# Mutations in a minibinder against a PaaI family thioesterase

The target is a bacterial PaaI family thioesterase.

Target sequence: MPRMTIADIEALMDRHFPDWRNFSTLEGLTDRELTLRMPFKTQLLRTGGTISGPAMMALADTAAYFMTLALAGPVPGAATANLDIHFLARPRPGDIIATARMLRLGRRLAVSTVELRSDGSEDVVAHATVTYALPSRDAAH

Starting binder sequence: QIEDPDNDWVGWRATARDFYDEQGRLRRLMILEKEVEHEGRRYLWIHRQIDWQDKPVEIEVRELP

Predicted complex (target, then binder):
Amino acid sequence: MPRMTIADIEALMDRHFPDWRNFSTLEGLTDRELTLRMPFKTQLLRTGGTISGPAMMALADTAAYFMTLALAGPVPGAATANLDIHFLARPRPGDIIATARMLRLGRRLAVSTVELRSDGSEDVVAHATVTYALPSRDAAH
Amino acid sequence: QIEDPDNDWVGWRATARDFYDEQGRLRRLMILEKEVEHEGRRYLWIHRQIDWQDKPVEIEVRELP
């Protein structure tokens, strides 16, 4: 059972990182999986007509963070200990859908996988493993 | 973002780690890698940089076996 609902995550993000809504829409959350959408914006394209690697990295990072919040509870002080992403295929122009899953949630580390797909496609265009360093729960206050 | 190593990200791998600099600011170290082939030999092209907006701090090309 997630410790935070979508509404809980959105409220925390509105407080600490308010530009998050310009970048993404949190669309789904189950006990196992989180779905985050990055809306298409033409300014994200590079010469050659592909969505940029930095944008896909940011989406993967954000999805893993939201997955961590959902299962670990409110940890706005969590930091990315490692993000490792492979760019596997060229995304089509359009929204990108990130699907995050928790692999291991420990006291100090949360490890998630994230798959990125063009909206409407089953093909994975990028895959990431993301590790968050978690603060002490008492230190969060 | 101004970086696109060859205008095609397919085949690249990136790793990133956050750290605090001496001024207490949160920064991101990134390492971007791609395997390339030239004249029958295999190479690993490596960029190391801080944040997306900096120029690569270091570029290395390493021949693979």

All structures and binding outcomes described here are computer predictions, not laboratory measurements.

## Round 1: M30→Q

The mutation M30→Q performs about as well in silico as the starting design, which remains the current lead. On the binder's second strand, methionine only grazes the target's helical residue M57, and glutamine does the same. A hydrogen bond appears between binder D18 and the backbone of target T80, without evident benefit.

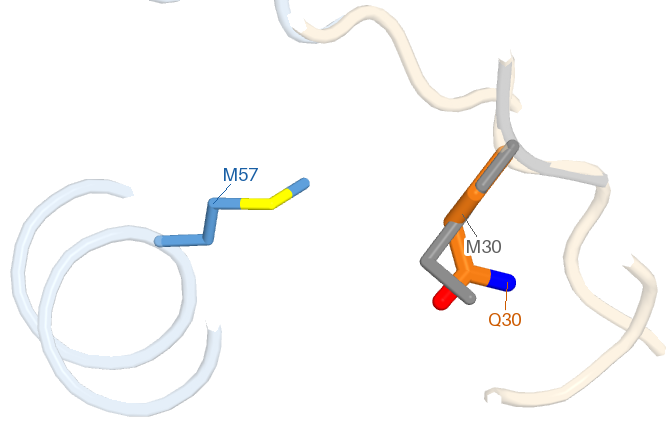
M30→Q beside target M57, with the old side chain in gray, the new one in orange and the target residue in blue. Here and below, any dashes link polar atoms that lie close in one sampled model; the text counts only contacts that most of the models share.

## Round 2: D4→G

D4→G leaves predicted binding essentially unchanged and is not kept. Position 4 lies in a binder loop, where neither aspartate nor glycine makes lasting contact with the target, so removing the side chain probably costs the interface little.

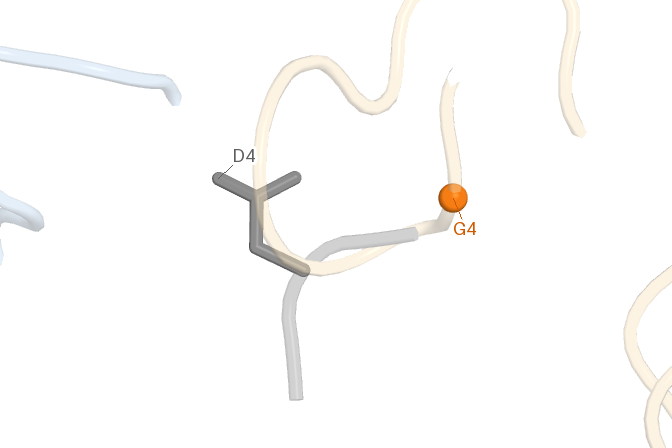
D4→G, with the old binder overlaid on the new pose and no target residue near enough to draw.

## Round 3: D4→Y

With D4→Y, the variant again comes out level with the current lead in silico and is set aside. Even a large aromatic ring finds no steady partner on the target, which suggests that this loop position lies outside the interface.

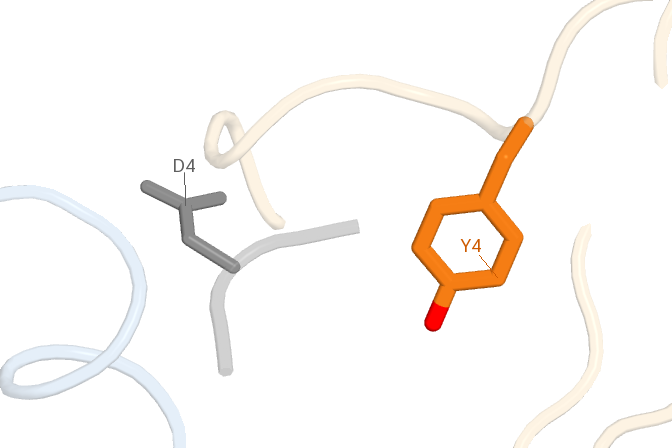
D4→Y, with the old binder overlaid on the new pose and no target residue in range.

## Round 4: G11→E

The G11→E variant is expected to be a weaker binder and is dropped. G11, on the binder's first strand, forms a backbone hydrogen bond with F87 in a target strand. With glutamate there, the binder cannot be placed reliably on the target. A plausible inference is that the paired strands leave little room here for a long, charged side chain.

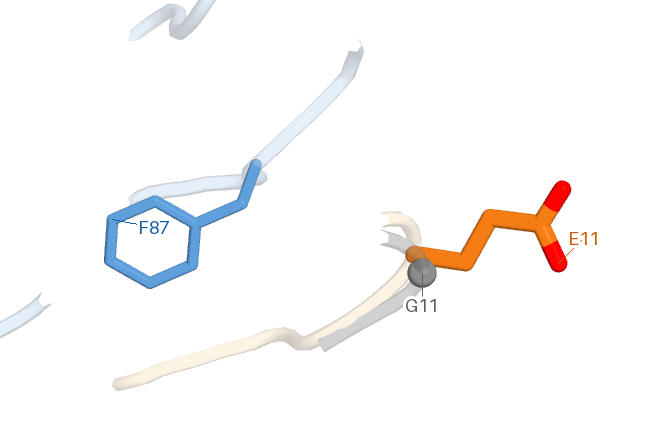
G11→E beside target F87.

## Round 5: W9→F

W9→F underperforms in silico, so tryptophan stays. From a binder loop, W9 rests against target S52, G53, P54 and F87, bridging the start of a helix and a strand. The phenylalanine variant yields no trustworthy arrangement of the complex. Its smaller ring may be unable to span the surface that the indole covers.

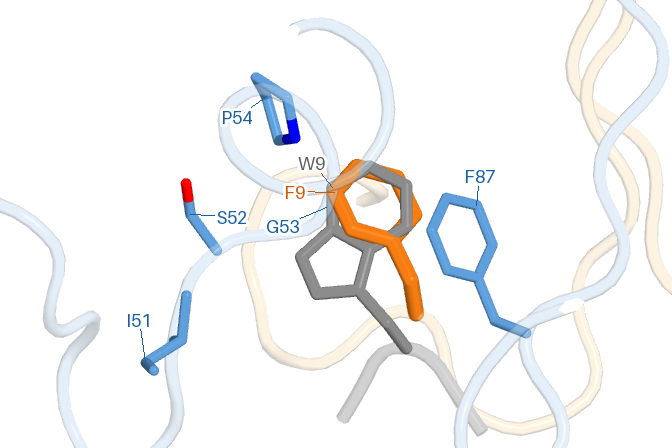
W9→F among target I51, S52, G53, P54 and F87.

## Round 6: R13→N

R13→N makes no appreciable difference to predicted binding, and the current lead stands. Arginine, on the binder's first strand, forms a salt bridge with target D84 and lies against target H86. Asparagine gives up the salt bridge but stays against H86 and hydrogen-bonds to it. One polar interaction may compensate for the other.

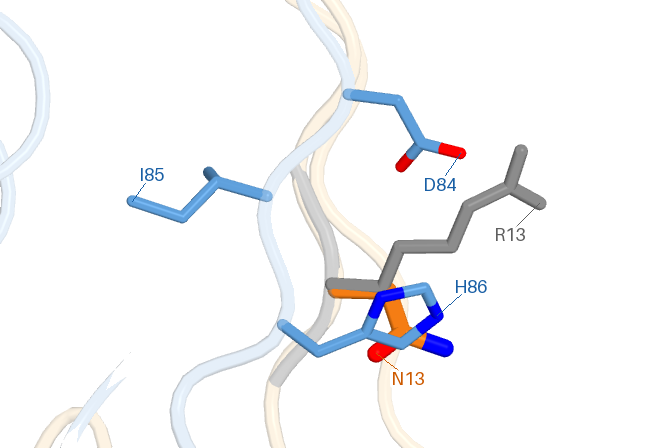
R13→N beside target D84, I85 and H86.

## Round 7: V10→R

A much weaker binder is expected from V10→R, which is discarded. Valine sits just before the binder's first strand and nestles against the target loop residues A89 and R90. The arginine variant has no dependable modelled position. Its length, or its positive charge near target R90, could be responsible.

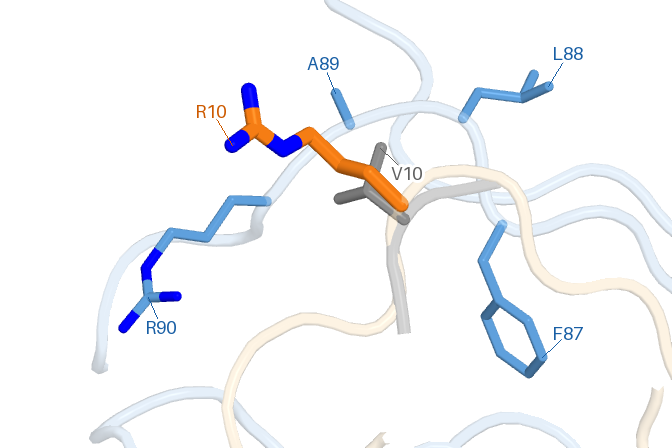
V10→R beside target F87, L88, A89 and R90.

## Round 8: A16→N/R28→Y

The double mutation A16→N/R28→Y roughly matches the current lead in silico and is not carried forward. On the binder's first strand, asparagine preserves alanine's backbone hydrogen bond with target L83. On the second strand, tyrosine loses arginine's salt bridge to target D61 and finds no stable replacement.

The binder also shifts: its D8 and M30 settle against target R90 and P54, respectively, while its W52 trades target P54 for A58. The salt bridge thus seems dispensable in this setting, although the two mutations could be offsetting each other.

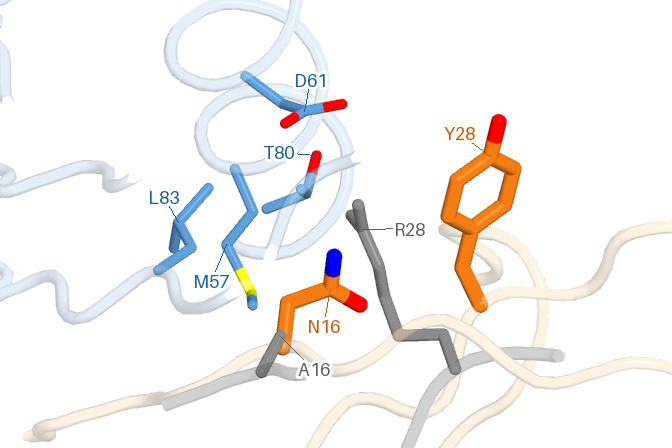
A16→N/R28→Y with target M57, D61, T80 and L83.

## Round 9: A16→S

A16→S outperforms the starting design in silico and becomes the current lead. Serine keeps the backbone hydrogen bond to target L83, and the gains appear elsewhere: binder D8 meets target T50, binder W9 reaches target R46, and binder M30 leans on target P54. The small polar side chain may subtly alter how the binder sits, but its own contacts do not explain the improvement.

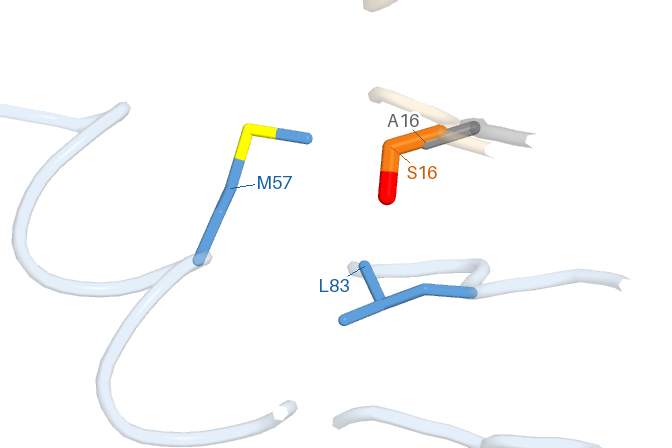
A16→S beside target M57 and L83.

## Round 10: D54→Y

D54→Y underperforms by a wide margin in silico and is rejected. In the current lead, this binder loop aspartate lies against target R46 and P54 and forms a salt bridge with R46. Tyrosine merely brushes P54, and binder D8 loses its contact with target T50.

New contacts from binder V10, W12 and L32 to target L88, F87 and P54, respectively, do not make up the difference. The likeliest cost is the lost charge pair, which a neutral ring cannot reproduce.

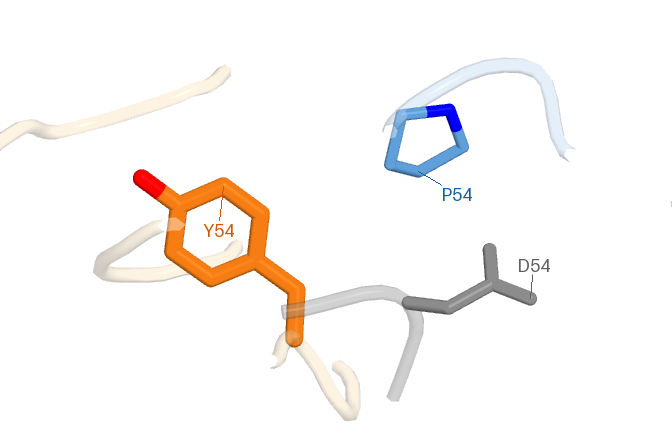
D54→Y near target P54, with the old binder overlaid on the new pose.

## Round 11: A14→I/W52→Y

The A14→I/W52→Y variant is expected to be a far weaker binder, and neither mutation is kept. On the binder's first strand, A14 touches target M57 and shares a backbone hydrogen bond with target I85. Isoleucine retains these interactions and also presses against target I85 and F87. In a binder loop, W52 covers target M57, A58 and D61, whereas tyrosine contacts only P54.

The binder shifts, and the contacts gained with A16→S disappear. Isoleucine may wedge the surfaces apart, or tyrosine may cover the helix too poorly; this round cannot separate the two.

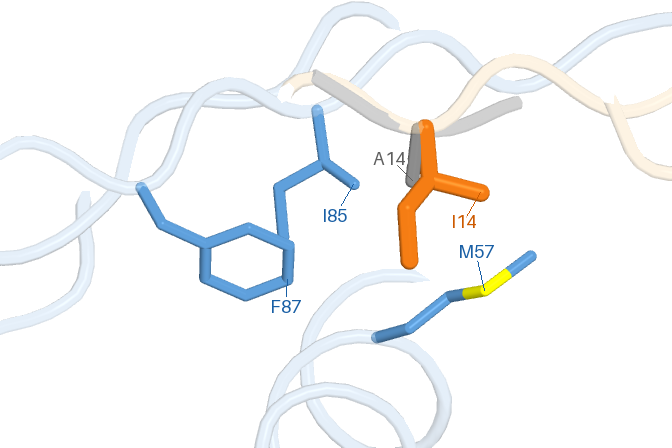
A14→I among target M57, I85 and F87.

## Round 12: D18→K

Reversing a charge with D18→K gives a variant that badly underperforms in silico, so aspartate is retained. D18, on the binder's first strand, sits against target T80 and hydrogen-bonds to that residue's backbone through both its own backbone and its side chain. Lysine scarcely reaches T80.

Farther away, binder W52 loses target M57 and D61, and binder D54 no longer rests against target R46. Lysine's side chain cannot accept a hydrogen bond as a carboxylate does, so the mutation may release an anchor at this end of the strand.

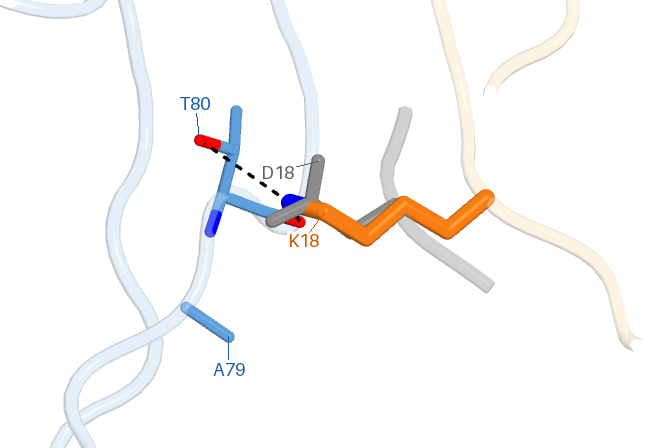
D18→K beside target A79 and T80.

## Round 13: N7→G/Q49→R

Together, N7→G/Q49→R are expected to make a much weaker binder, leaving the current lead in place. Binder loop residue N7 has only glancing contact with target R46 and T50, as glycine does with T50 and R90. On the binder's third strand, glutamine and arginine alike just skim target P54.

The losses lie elsewhere, as binder D8, W9 and L32 part from target T50, R46 and M57, respectively. The faint contacts at the mutated sites do not explain so large a drop, and neither mutation can be singled out.

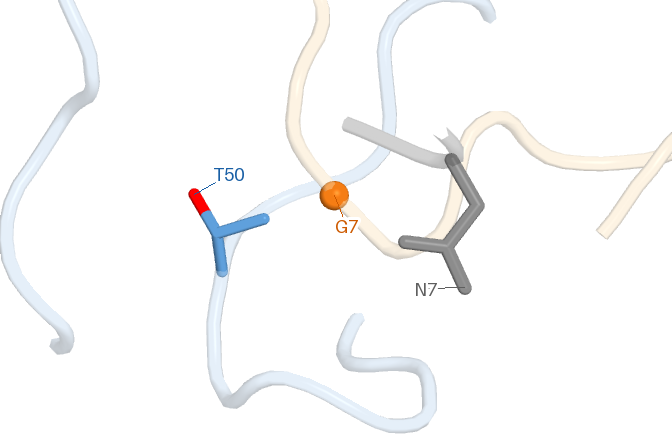
N7→G near target T50, with the old binder overlaid on the new pose.

## Round 14: A14→S

A14→S strongly underperforms the current lead in silico and is not adopted. Alanine touches target M57 while its backbone pairs with target I85, but with serine no reliable complex emerges. The added hydroxyl may be poorly accommodated in a tight, nonpolar space where it would lack a hydrogen-bonding partner.

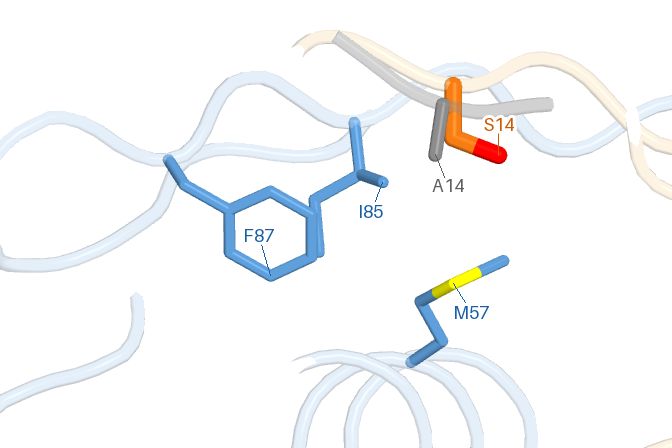
A14→S among target M57, I85 and F87.

## Round 15: A14→G

With A14→G, the design is expected to be a stronger binder, and it becomes the current lead, retaining A16→S. Glycine gives up the contact with target M57 but maintains the backbone hydrogen bond to target I85. Binder L32 now meets target P54, and binder R28 lies against target D61.

There are apparent costs: binder D18 comes close to the like-charged target D61, binder W9 loses target S52, and binder W52 leaves target M57 and D61. Since serine fares poorly at position 14, as does the double mutant containing isoleucine, a reasonable inference is that minimal bulk here lets the surfaces fit together better.

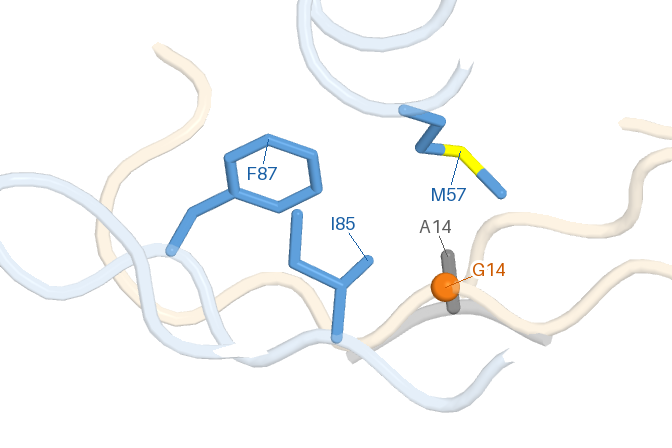
A14→G among target M57, I85 and F87.

## Round 16: D6→S/R28→Q

D6→S/R28→Q outperforms the current lead in silico, and both mutations are kept. Binder loop residue D6 forms a salt bridge with target R46, whereas serine only lightly touches target T47 and T50. On the binder's second strand, glutamine replaces arginine's salt bridge and close packing with a hydrogen bond to the same target residue, D61.

Elsewhere, binder N7 gains a backbone hydrogen bond to target R90, binder V10 extends to target L88, and binder M30 reaches target A58. The smaller, neutral side chains may allow a fit that outweighs the lost charge pairs, though the credit cannot be assigned to either alone.

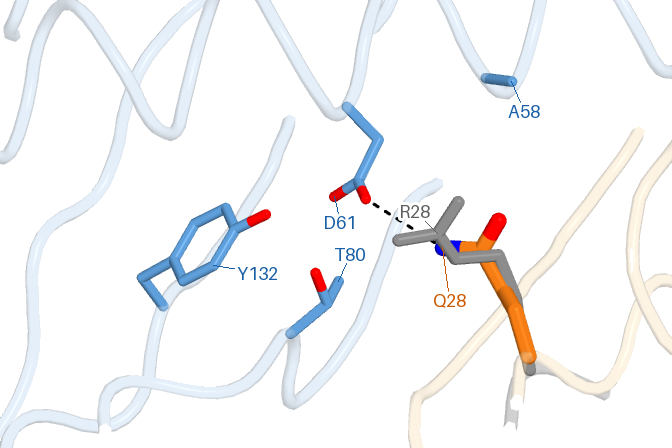
R28→Q with target A58, D61, T80 and Y132.

## The resulting design

The best design of the series carries D6→S/A14→G/A16→S/R28→Q. It is expected to be a far stronger binder than the starting design, and its interface is modelled with confidence.

Final binder sequence: QIEDPSNDWVGWRGTSRDFYDEQGRLRQLMILEKEVEHEGRRYLWIHRQIDWQDKPVEIEVRELP

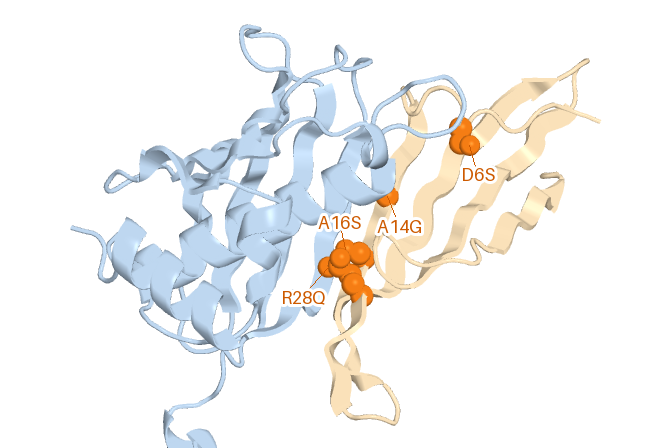
The whole final complex, with the target in pale blue, the binder in pale orange and the side chains that differ from the start as orange spheres.

## What this target wants from a binder

The predictions favor a binder strand that pairs with the target's backbone, joining binder G11 and W12 to target F87, G14 to I85, S16 to L83 and D18 to T80. Small residues suit key points along this strand: glycine at 11 and 14, and serine at 16. Aspartate at 18 adds a side-chain hydrogen bond, while position 13 accepts either arginine or asparagine.

Around the strand, the predictions favor nonpolar coverage. Binder W9 spans target G53, P54 and F87, and the compact binder V10 fits the target loop from L88 to R90. Binder M30, L32 and W52 gather on the target helix around P54, with W52 also reaching target F23 and L44, although glutamine is tolerated at 30 in the starting design. Salt bridges appear unequal in value: binder D54 is preferred over tyrosine, yet neutral serine at 6 and glutamine at 28 are favored as a pair.

The changes to avoid in the binder, by these predictions, are a smaller ring at 9, arginine at 10, glutamate at 11, serine at 14, lysine at 18 and tyrosine at 54, along with the combinations A14→I/W52→Y and N7→G/Q49→R.